User: The target is a response regulator transcription factor from Bacteroidota.

Target sequence: MTKKLLICDDDINIIEMLEIVLDDTPIEIITETDSKKVFDLIKERTPNLVLLDLWMPVVSGDQVLRQIRESEQIGDLPVLIMSAAQDGKEVAMRSGADGYIAKPFDIDELIAKVEELIGMN

Starting minibinder: HLSPDEAQEKRQTNEFIAAAEPIAAAVEAGPESPDGKKKKRIFKRIMRQMFKNVIRDGKEDSELFKRGRKLFIDLVGEDEFNRQIASVREELAQ

In silico complex, binder last:
Amino acid sequence: MTKKLLICDDDINIIEMLEIVLDDTPIEIITETDSKKVFDLIKERTPNLVLLDLWMPVVSGDQVLRQIRESEQIGDLPVLIMSAAQDGKEVAMRSGADGYIAKPFDIDELIAKVEELIGMN
Amino acid sequence: HLSPDEAQEKRQTNEFIAAAEPIAAAVEAGPESPDGKKKKRIFKRIMRQMFKNVIRDGKEDSELFKRGRKLFIDLVGEDEFNRQIASVREELAQ
């Protein structure tokens, strides 16, 4: 079965770069710029990993992560947080993230974390 | 003075350069290795996307485009840059 990665980031440039970096992998990529839609999209598309930006308008990435963790059905879904925020790693870990990547990101680290968390290693 | 919207746009468009510069350095460290070849391919694609966005938006006079051009040419040469730009223009015309 093809592994699916859901990327949510309100910066289209980040989404475009991530698609390029991950294109050589067999991962199916689903993208969303609107954090309010992420929870419903997870239920509809059943991704194996969510890559989630921390600072997004209206609903922040840590709020989306809390919704996921509070769900009986998807509470164990792996979540990788990506952020430029100074305290982004601390917030990600405190919120129950499975991993963290700083922006600007190292592509080797990104690919390795995604492959680990999505279950390809 | 940059407005908050202009400052955010400048930060966001610089994300391509911020990603591409470390990749270019890794390519220079081992250009003929399997890793170096893979990273050169990724570099070209990241930069092509940036050039496409800039050209689509009519901003070829921008400092971002000039910096990207120099970074690209320094790593892969002017002939390849010209080919990529021609390819971008052909794609946008469709």
């Amino acid at each position: 079965m093809t592994k699916k990665l859901l990327i949510c980031d309100d910066d289209i440039n980040i989404i475009e770069m991530l698609e390029i970096v991950l294109d050589d992998t067999p991962i199916e990529i689903i993208t969303e710029t609107d954090s309010k839609k992420v929870f419903d999209l997870i239920k509809e598309r059943t991704p194996n990993l969510v890559l989630l930006d921390l600072w997004m308008p209206v609903v922040s990435g840590d709020q989306v992560l809390r919704q996921i963790r509070e769900s009986e059905q998807i509470g164990d879904l792996p979540v990788l947080i990506m952020s430029a925020a100074q305290d982004g790693k601390e917030v990600a870990m405190r919120s129950g993230a499975d991993g963290y990547i700083a922006k600007p990101f190292d592509i080797d680290e990104l690919i390795a974390k995604v492959e680990e968390l999505i279950g390809m290693n | 003075h940059l407005s908050p919207d202009e400052a955010q746009e400048k930060r966001q468009t610089n994300e391509f350069i911020a990603a591409a510069e470390p990749i270019a350095a890794a390519v220079e460290a081992g250009p003929e290795s399997p890793d170096g070849k893979k990273k050169k391919r990724i570099f070209k694609r990241i930069m092509r996307q940036m050039f496409k966005n800039v050209i689509r938006d009519g901003k070829e006079d921008s400092e971002l485009f000039k910096r990207g051009r120099k970074l690209f040419i320094d790593l892969v040469g002017e002939d390849e840059f010209n080919r990529q730009i021609a390819s971008v223009r052909e794609e946008l015309a469709q």

Model: All structures and outcomes here are computed predictions, with no binding measurements behind them.

User: What does F16Y + K39Q do to the binder in the first trial?

Model: Predicted binding is much weaker. In the starting binder, Phe16 on helix 1 rests against target Asn13 and Met17, while Lys39 on helix 2 forms a salt bridge with target Asp108. The variant cannot be placed reliably, so neither the added hydroxyl nor the lost charge can be singled out.

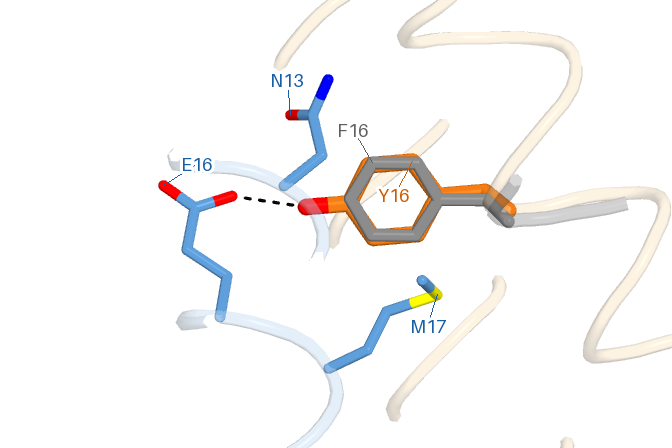
F16Y beside target Asn13, Glu16 and Met17, with the old side chain gray, the new one orange and target residues blue. Each close-up shows one of several predicted models, with close polar atoms joined by dashes; the discussion ignores those that don't recur across predictions.

User: And F16V + R45F?

Model: Again, predicted binding is far weaker. Valine has less reach than the Phe16 ring, and phenylalanine cannot replace the salt bridge to target Asp23 that Arg45 makes while lying against target Ile20. Either loss could matter, but the new pose is too uncertain to tell.

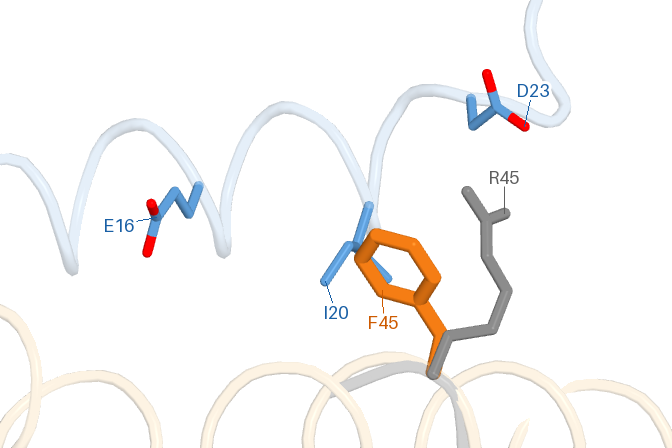
R45F near target Glu16, Ile20 and Asp23, with the variant overlaid on the earlier pose.

User: What about E15R + R41K?

Model: Binding is predicted to weaken. Binder Lys41 keeps the salt bridge to target Asp24. Binder position 15 trades contact with target Ile14 for a bridge to Asp11, but brings positive charge near target Lys103, and binder Gln12 loses its packing against Asp11. Those costs may outweigh the new bridge.

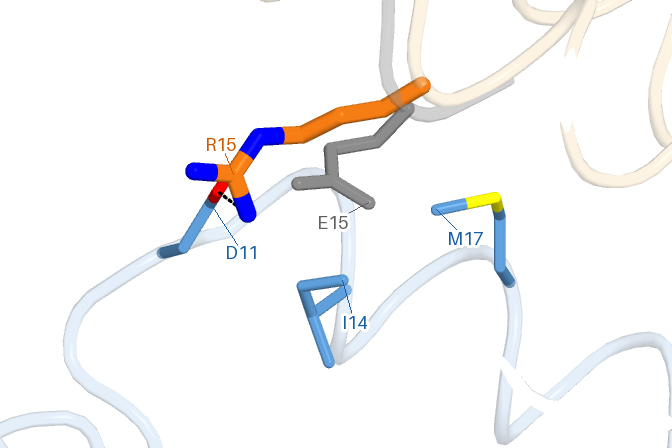
E15R with target Asp11, Ile14 and Met17.

User: How does D35K + N53Y fare?

Model: It gives much weaker predicted binding. Binder Lys35 removes a like-charge pairing with target Asp108 but finds no lasting partner. Tyr53 keeps the hydrogen bond to target Glu16 and adds contact with Asn13, while binder Gln49 stops packing against Glu16. These contacts do not readily explain so large a drop.

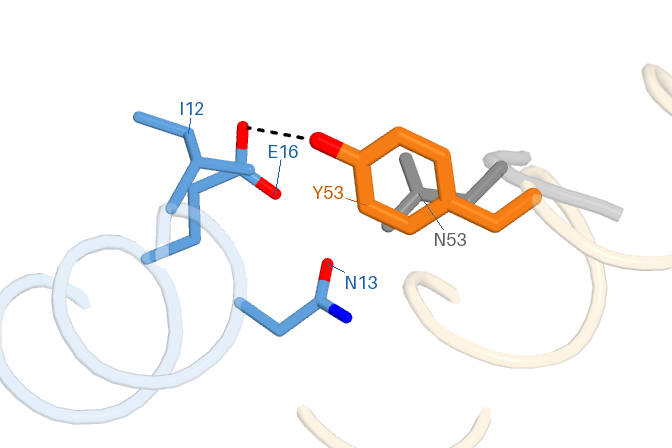
N53Y with target Ile12, Asn13 and Glu16.

User: What happens with F16H + R45F?

Model: Predicted binding is about unchanged, so the start remains the incumbent. In a shifted pose, His16 hydrogen-bonds to target Asp11 and touches Asn13 and Ile14, while Phe45 lies against target Glu16, Met17 and Ile20. Binder Gln8, Arg11 and Gln12 gain links to target Asp10, but binder Glu15, Arg41 and Gln49 lose contacts. Since F16V also came with R45F, histidine suits position 16 better than valine in that setting, perhaps through its ring and hydrogen bond.

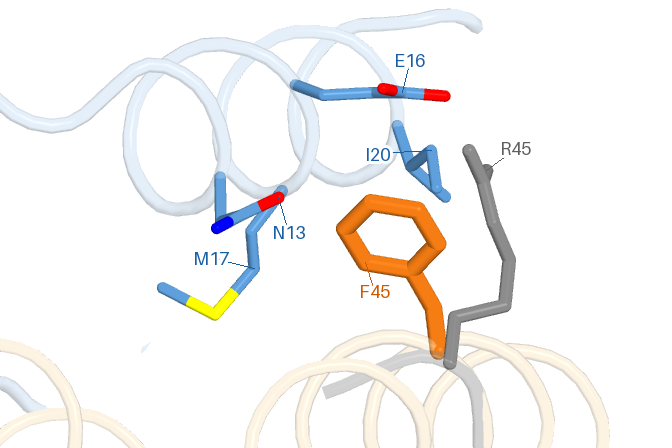
R45F near target Asn13, Glu16, Met17 and Ile20, with the old binder overlaid on the new pose.

User: And K39N + R45Y?

Model: Predicted binding is stronger, and this becomes the incumbent. The edits give up salt bridges to target Asp108 and Asp23, though Tyr45 stays against target Ile20. The pose shifts: binder Gln8 and Gln12 hydrogen-bond to target Asp10, and binder Glu15 leaves target Ile14 to pair with Lys103. Binder Asp35 escapes the like charge of target Asp108, while binder Arg41 loses target Asp24. The gain may come from this reseating, and neither edit can be credited alone.

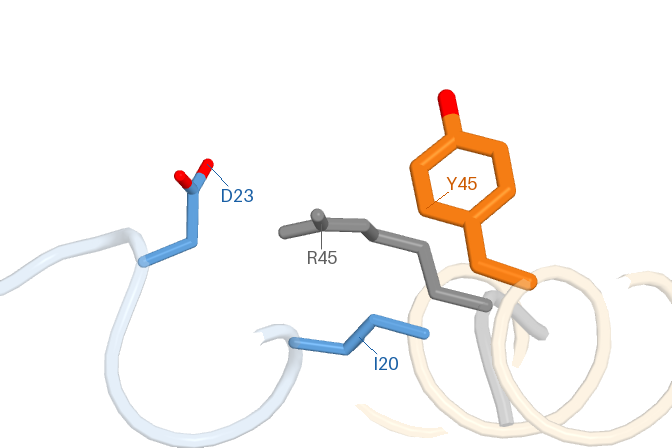
R45Y with target Ile20 and Asp23.

User: What does R11H + F16L do?

Model: Modelled binding is far weaker than the incumbent's, with no dependable pose. Histidine, mostly neutral, is unlikely to preserve Arg11's salt bridge with target Asp10. Leucine is hydrophobic but lacks the flat face that Phe16 offers target Asn13 and Met17.

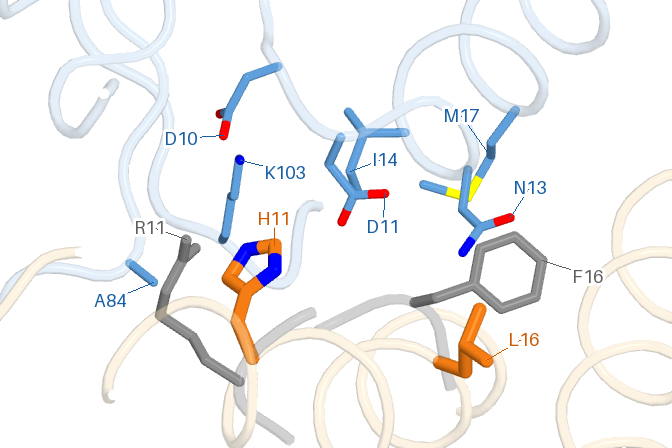
R11H + F16L with target Asp10, Asp11, Asn13, Ile14, Met17, Ala84 and Lys103.

User: How about A7R + Q8R + Q49R?

Model: This trial strengthens predicted binding, and all three edits are carried forward. Arg8 turns a hydrogen bond with target Asp10 into a salt bridge. Arg49 does the same at target Glu16 while still lying against it. Arg7 has no consistent partner. Long, positive side chains plausibly suit these acidic sites, though their separate contributions are unknown.

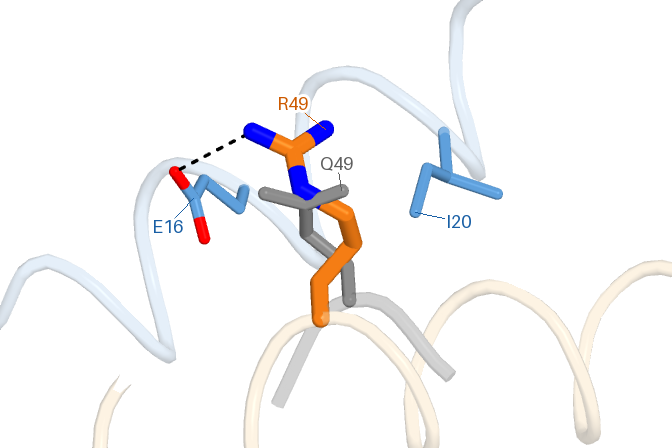
Q49R with target Glu16 and Ile20.

User: What comes of E15H + A20L + K59E?

Model: Much weaker binding is predicted. Binder Glu15 rests on target Ala84 and pairs with Lys103, whereas His15 only grazes them. Leu20 makes fuller contact with target Met17, and binder loop position 59 has no steady partner either way. Binder Phe16 also loses target Ile14, and binder Lys38 its bridge to target Asp24. The added packing apparently cannot cover these losses.

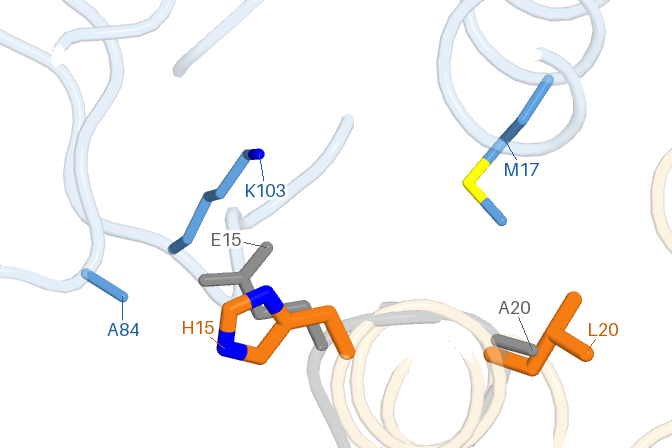
E15H + A20L with target Met17, Ala84 and Lys103.

User: And E15G + R49M?

Model: Predicted binding weakens sharply, and the binder's placement becomes uncertain. The edits remove the charges that pair with target Lys103 and Glu16, affecting both interface helices. Glycine may also destabilize helix 1 by making its backbone more flexible.

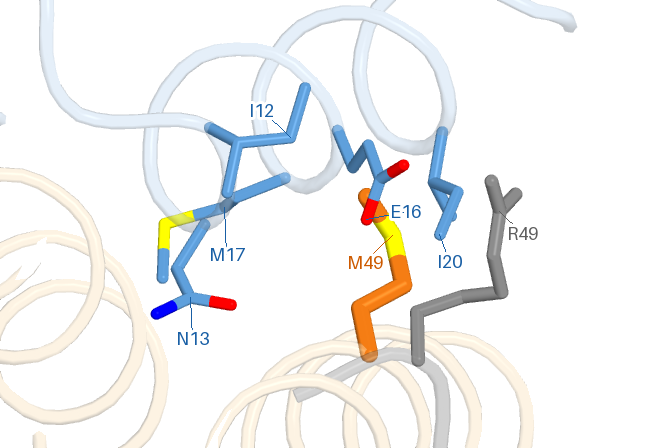
R49M near target Ile12, Asn13, Glu16, Met17 and Ile20, with the variant superimposed on the earlier pose.

User: What about R8H + Q12L + N53E?

Model: The result is far weaker predicted binding, without a trustworthy pose. In the incumbent, Arg8 and Gln12 hold target Asp10, and Asn53 hydrogen-bonds to target Asn13 and Glu16. Histidine largely drops the charge, leucine's side chain cannot hydrogen-bond, and glutamate could repel target Glu16.

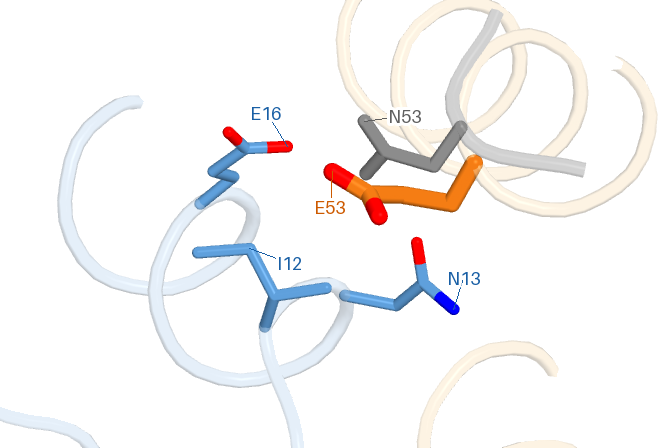
N53E near target Ile12, Asn13 and Glu16, with the variant overlaid on the earlier pose.

User: How does E15Q + A19Q + N53R compare?

Model: Its predicted binding is weaker. Gln19 keeps contact with target Met17, reaches Pro104 and Phe105, and hydrogen-bonds to the latter's backbone. Arg53 swaps its predecessor's hydrogen bonds for a salt bridge with target Glu16 and contact with Ile12. However, neutral Gln15 only brushes target Ala84 and Lys103, and binder Phe16, Ala18 and Lys38 lose contacts. New interactions need not make up for those displaced.

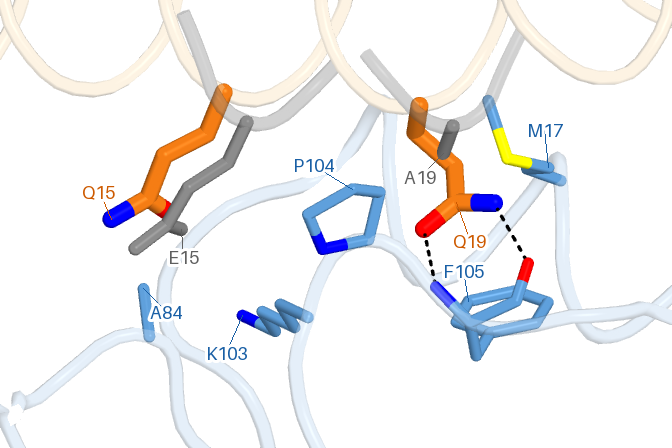
A19Q + E15Q with target Met17, Ala84, Lys103, Pro104 and Phe105.

User: What does Q12R + I23H + N53W give?

Model: Binding is computed to be much weaker, and no clear pose emerges. The incumbent's Gln12 sits at target Asp10 and Asp11, its Ile23 against target Ile107, and its Asn53 at target Asn13 and Glu16. Bulkier residues may crowd the polar sites, and histidine may match the hydrophobic one poorly.

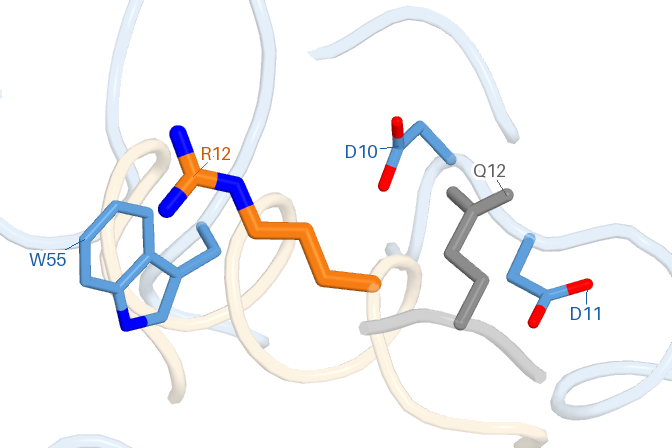
Q12R near target Asp10, Asp11 and Trp55, with the variant set onto the earlier pose.

User: And E15Q + K59E?

Model: Predicted binding is far weaker, with the placement unresolved. Glutamine keeps roughly the shape of Glu15 but lacks the charge that pairs with target Lys103. That is a plausible cause, since binder Lys59 has no stable target contact, but reversing its charge could also matter against an acidic target.

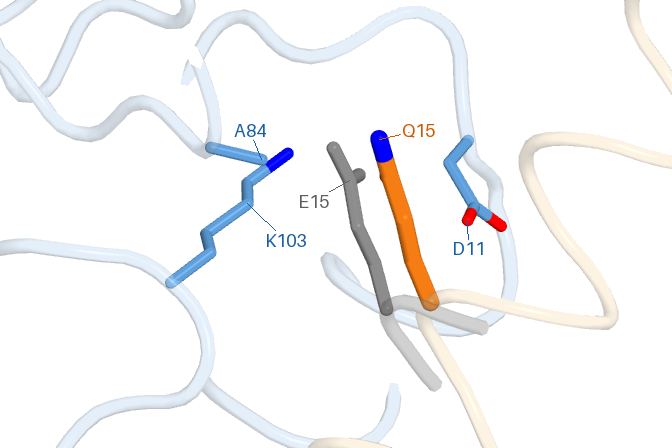
E15Q with target Asp11, Ala84 and Lys103.

User: What happens with R8T + K38H + L64T?

Model: These edits greatly weaken predicted binding. They replace the binder residues that bridge to target Asp10 and Asp24, along with Leu64 on helix 3, which only skims target Asn13. Lost positive charge may contribute, but there is no reliable pose to confirm it.

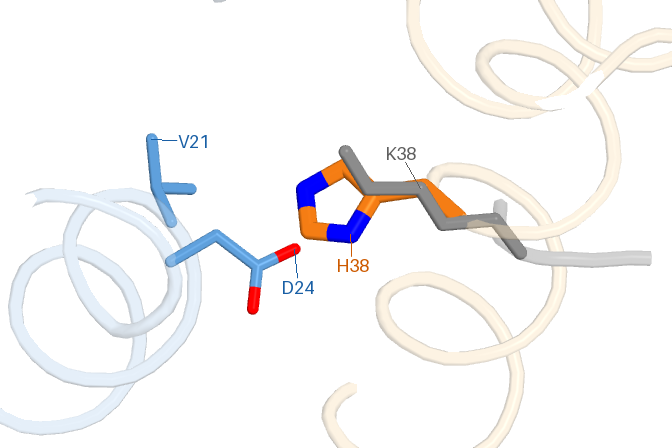
K38H with target Val21 and Asp24.

User: How about K38R + M50S?

Model: Expected binding is much weaker. Binder position 38 switches its salt bridge from target Asp24 to Asp108. Small Ser50 scarcely reaches target Asn13, where methionine made good contact, and binder Phe16 loses target Ile14. Looser packing may be responsible, though the switched bridge cannot be excluded.

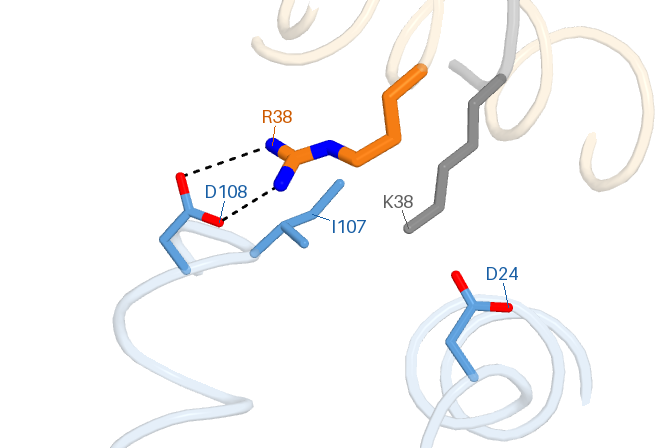
K38R with target Asp24, Ile107 and Asp108.

User: What does E15Q + F16Y do?

Model: It makes predicted binding far weaker and leaves the pose in doubt. The binder loses the charge facing target Lys103 and adds a hydroxyl to the ring nestled among target Asn13, Ile14 and Met17. Both edits appear in earlier setbacks, but never alone.

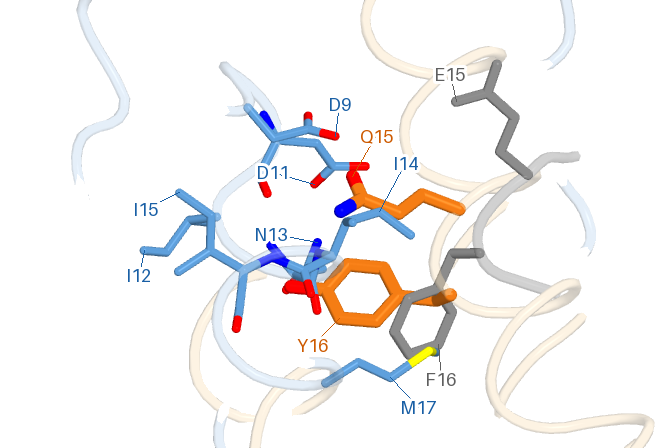
F16Y + E15Q near target Asp9, Asp11, Ile12, Asn13, Ile14, Ile15 and Met17, with the variant overlaid on the earlier pose.

User: And F16N + R49Y?

Model: Here too, predicted binding is much weaker. Asparagine offers little of Phe16's hydrophobic surface to target Ile14 and Met17, and tyrosine cannot reproduce Arg49's salt bridge with target Glu16. With no settled pose, both explanations remain inferences.

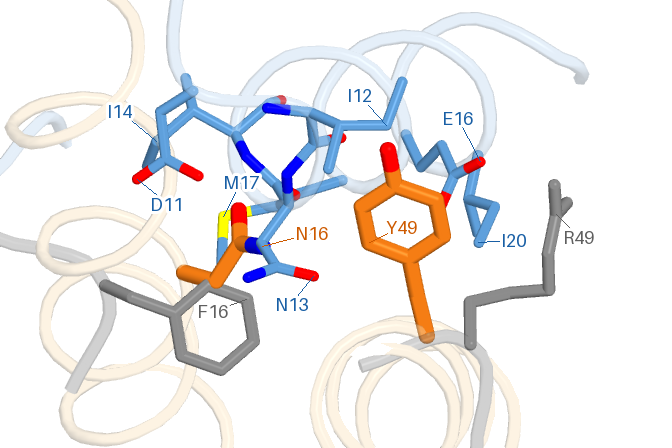
R49Y + F16N near target Asp11, Ile12, Asn13, Ile14, Glu16, Met17 and Ile20, with the variant superimposed on the earlier pose.

User: What about A19D + Y45R?

Model: Stronger binding is predicted, making this the incumbent. Asp19 keeps alanine's contact with target Met17 and extends to Phe105. The restored Arg45 lies against target Ile20 and regains its bridge to Asp23. Meanwhile, binder Ala18 loses target Pro104, binder Lys38 loses target Asp24, and binder Glu15 comes near the like charge of target Asp53. The new packing and bridge may together outweigh those costs.

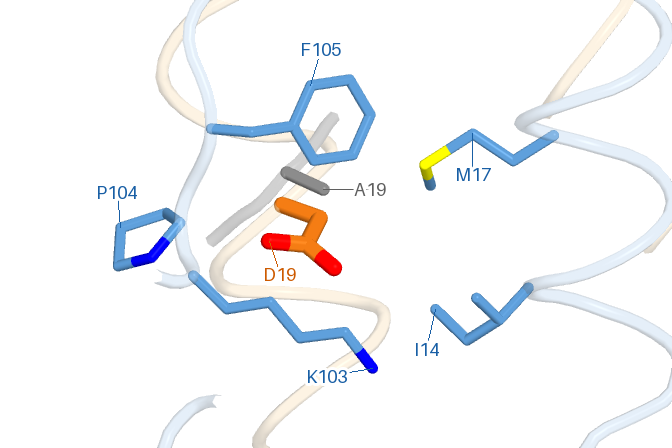
A19D with target Ile14, Met17, Lys103, Pro104 and Phe105.

User: Which design is best overall?

Model: It is this incumbent, which differs from the start by A7R + Q8R + A19D + K39N + Q49R. Its predicted binding is far stronger than the start's, and its interface is modelled with confidence.

Final sequence: HLSPDERREKRQTNEFIADAEPIAAAVEAGPESPDGKKNKRIFKRIMRRMFKNVIRDGKEDSELFKRGRKLFIDLVGEDEFNRQIASVREELAQ

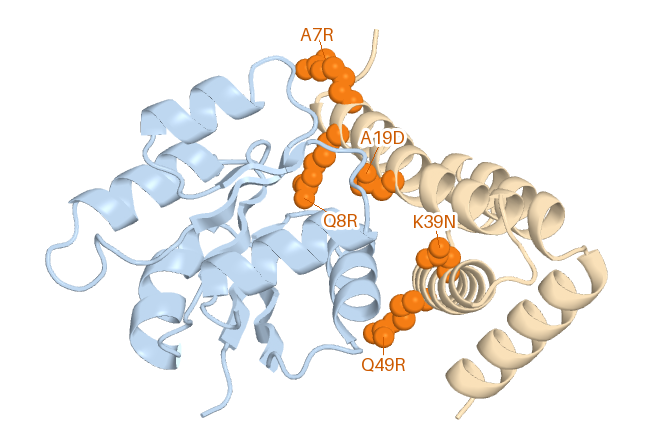
The whole final complex, with the target pale blue, the binder pale orange and side chains that differ from the start as orange spheres.

User: What does this target want from a binder?

Model: The predictions favor a hydrophobic center bordered by matched charges. On binder helix 1, Phe16 covers target Asn13, Ile14 and Met17, Asp19 reaches target Met17 and Phe105, and Ile23 meets target Ile107. On helix 2, Ile42 also meets target Ile107, Ile46 covers target Met17 and Ile20, and Met50 rests on target Asn13.

Around that center, they favor arginines at binder positions 8 and 11 for target Asp10, at 45 for target Asp23 and at 49 for target Glu16. Modest hydrogen-bonding amides suit binder positions 12 and 53. Position 15 favors glutamate opposite target Lys103, and every variant replacing it has weaker predicted binding.

The predictions argue against removing that acid, stripping the positive charges facing target Asp10 and Glu16, shrinking binder Met50, or putting bulky or acidic residues at binder position 53. They also favor keeping binder Phe16, where only a histidine variant holds level. Because every trial combines edits, these preferences are inferred from the pattern across variants.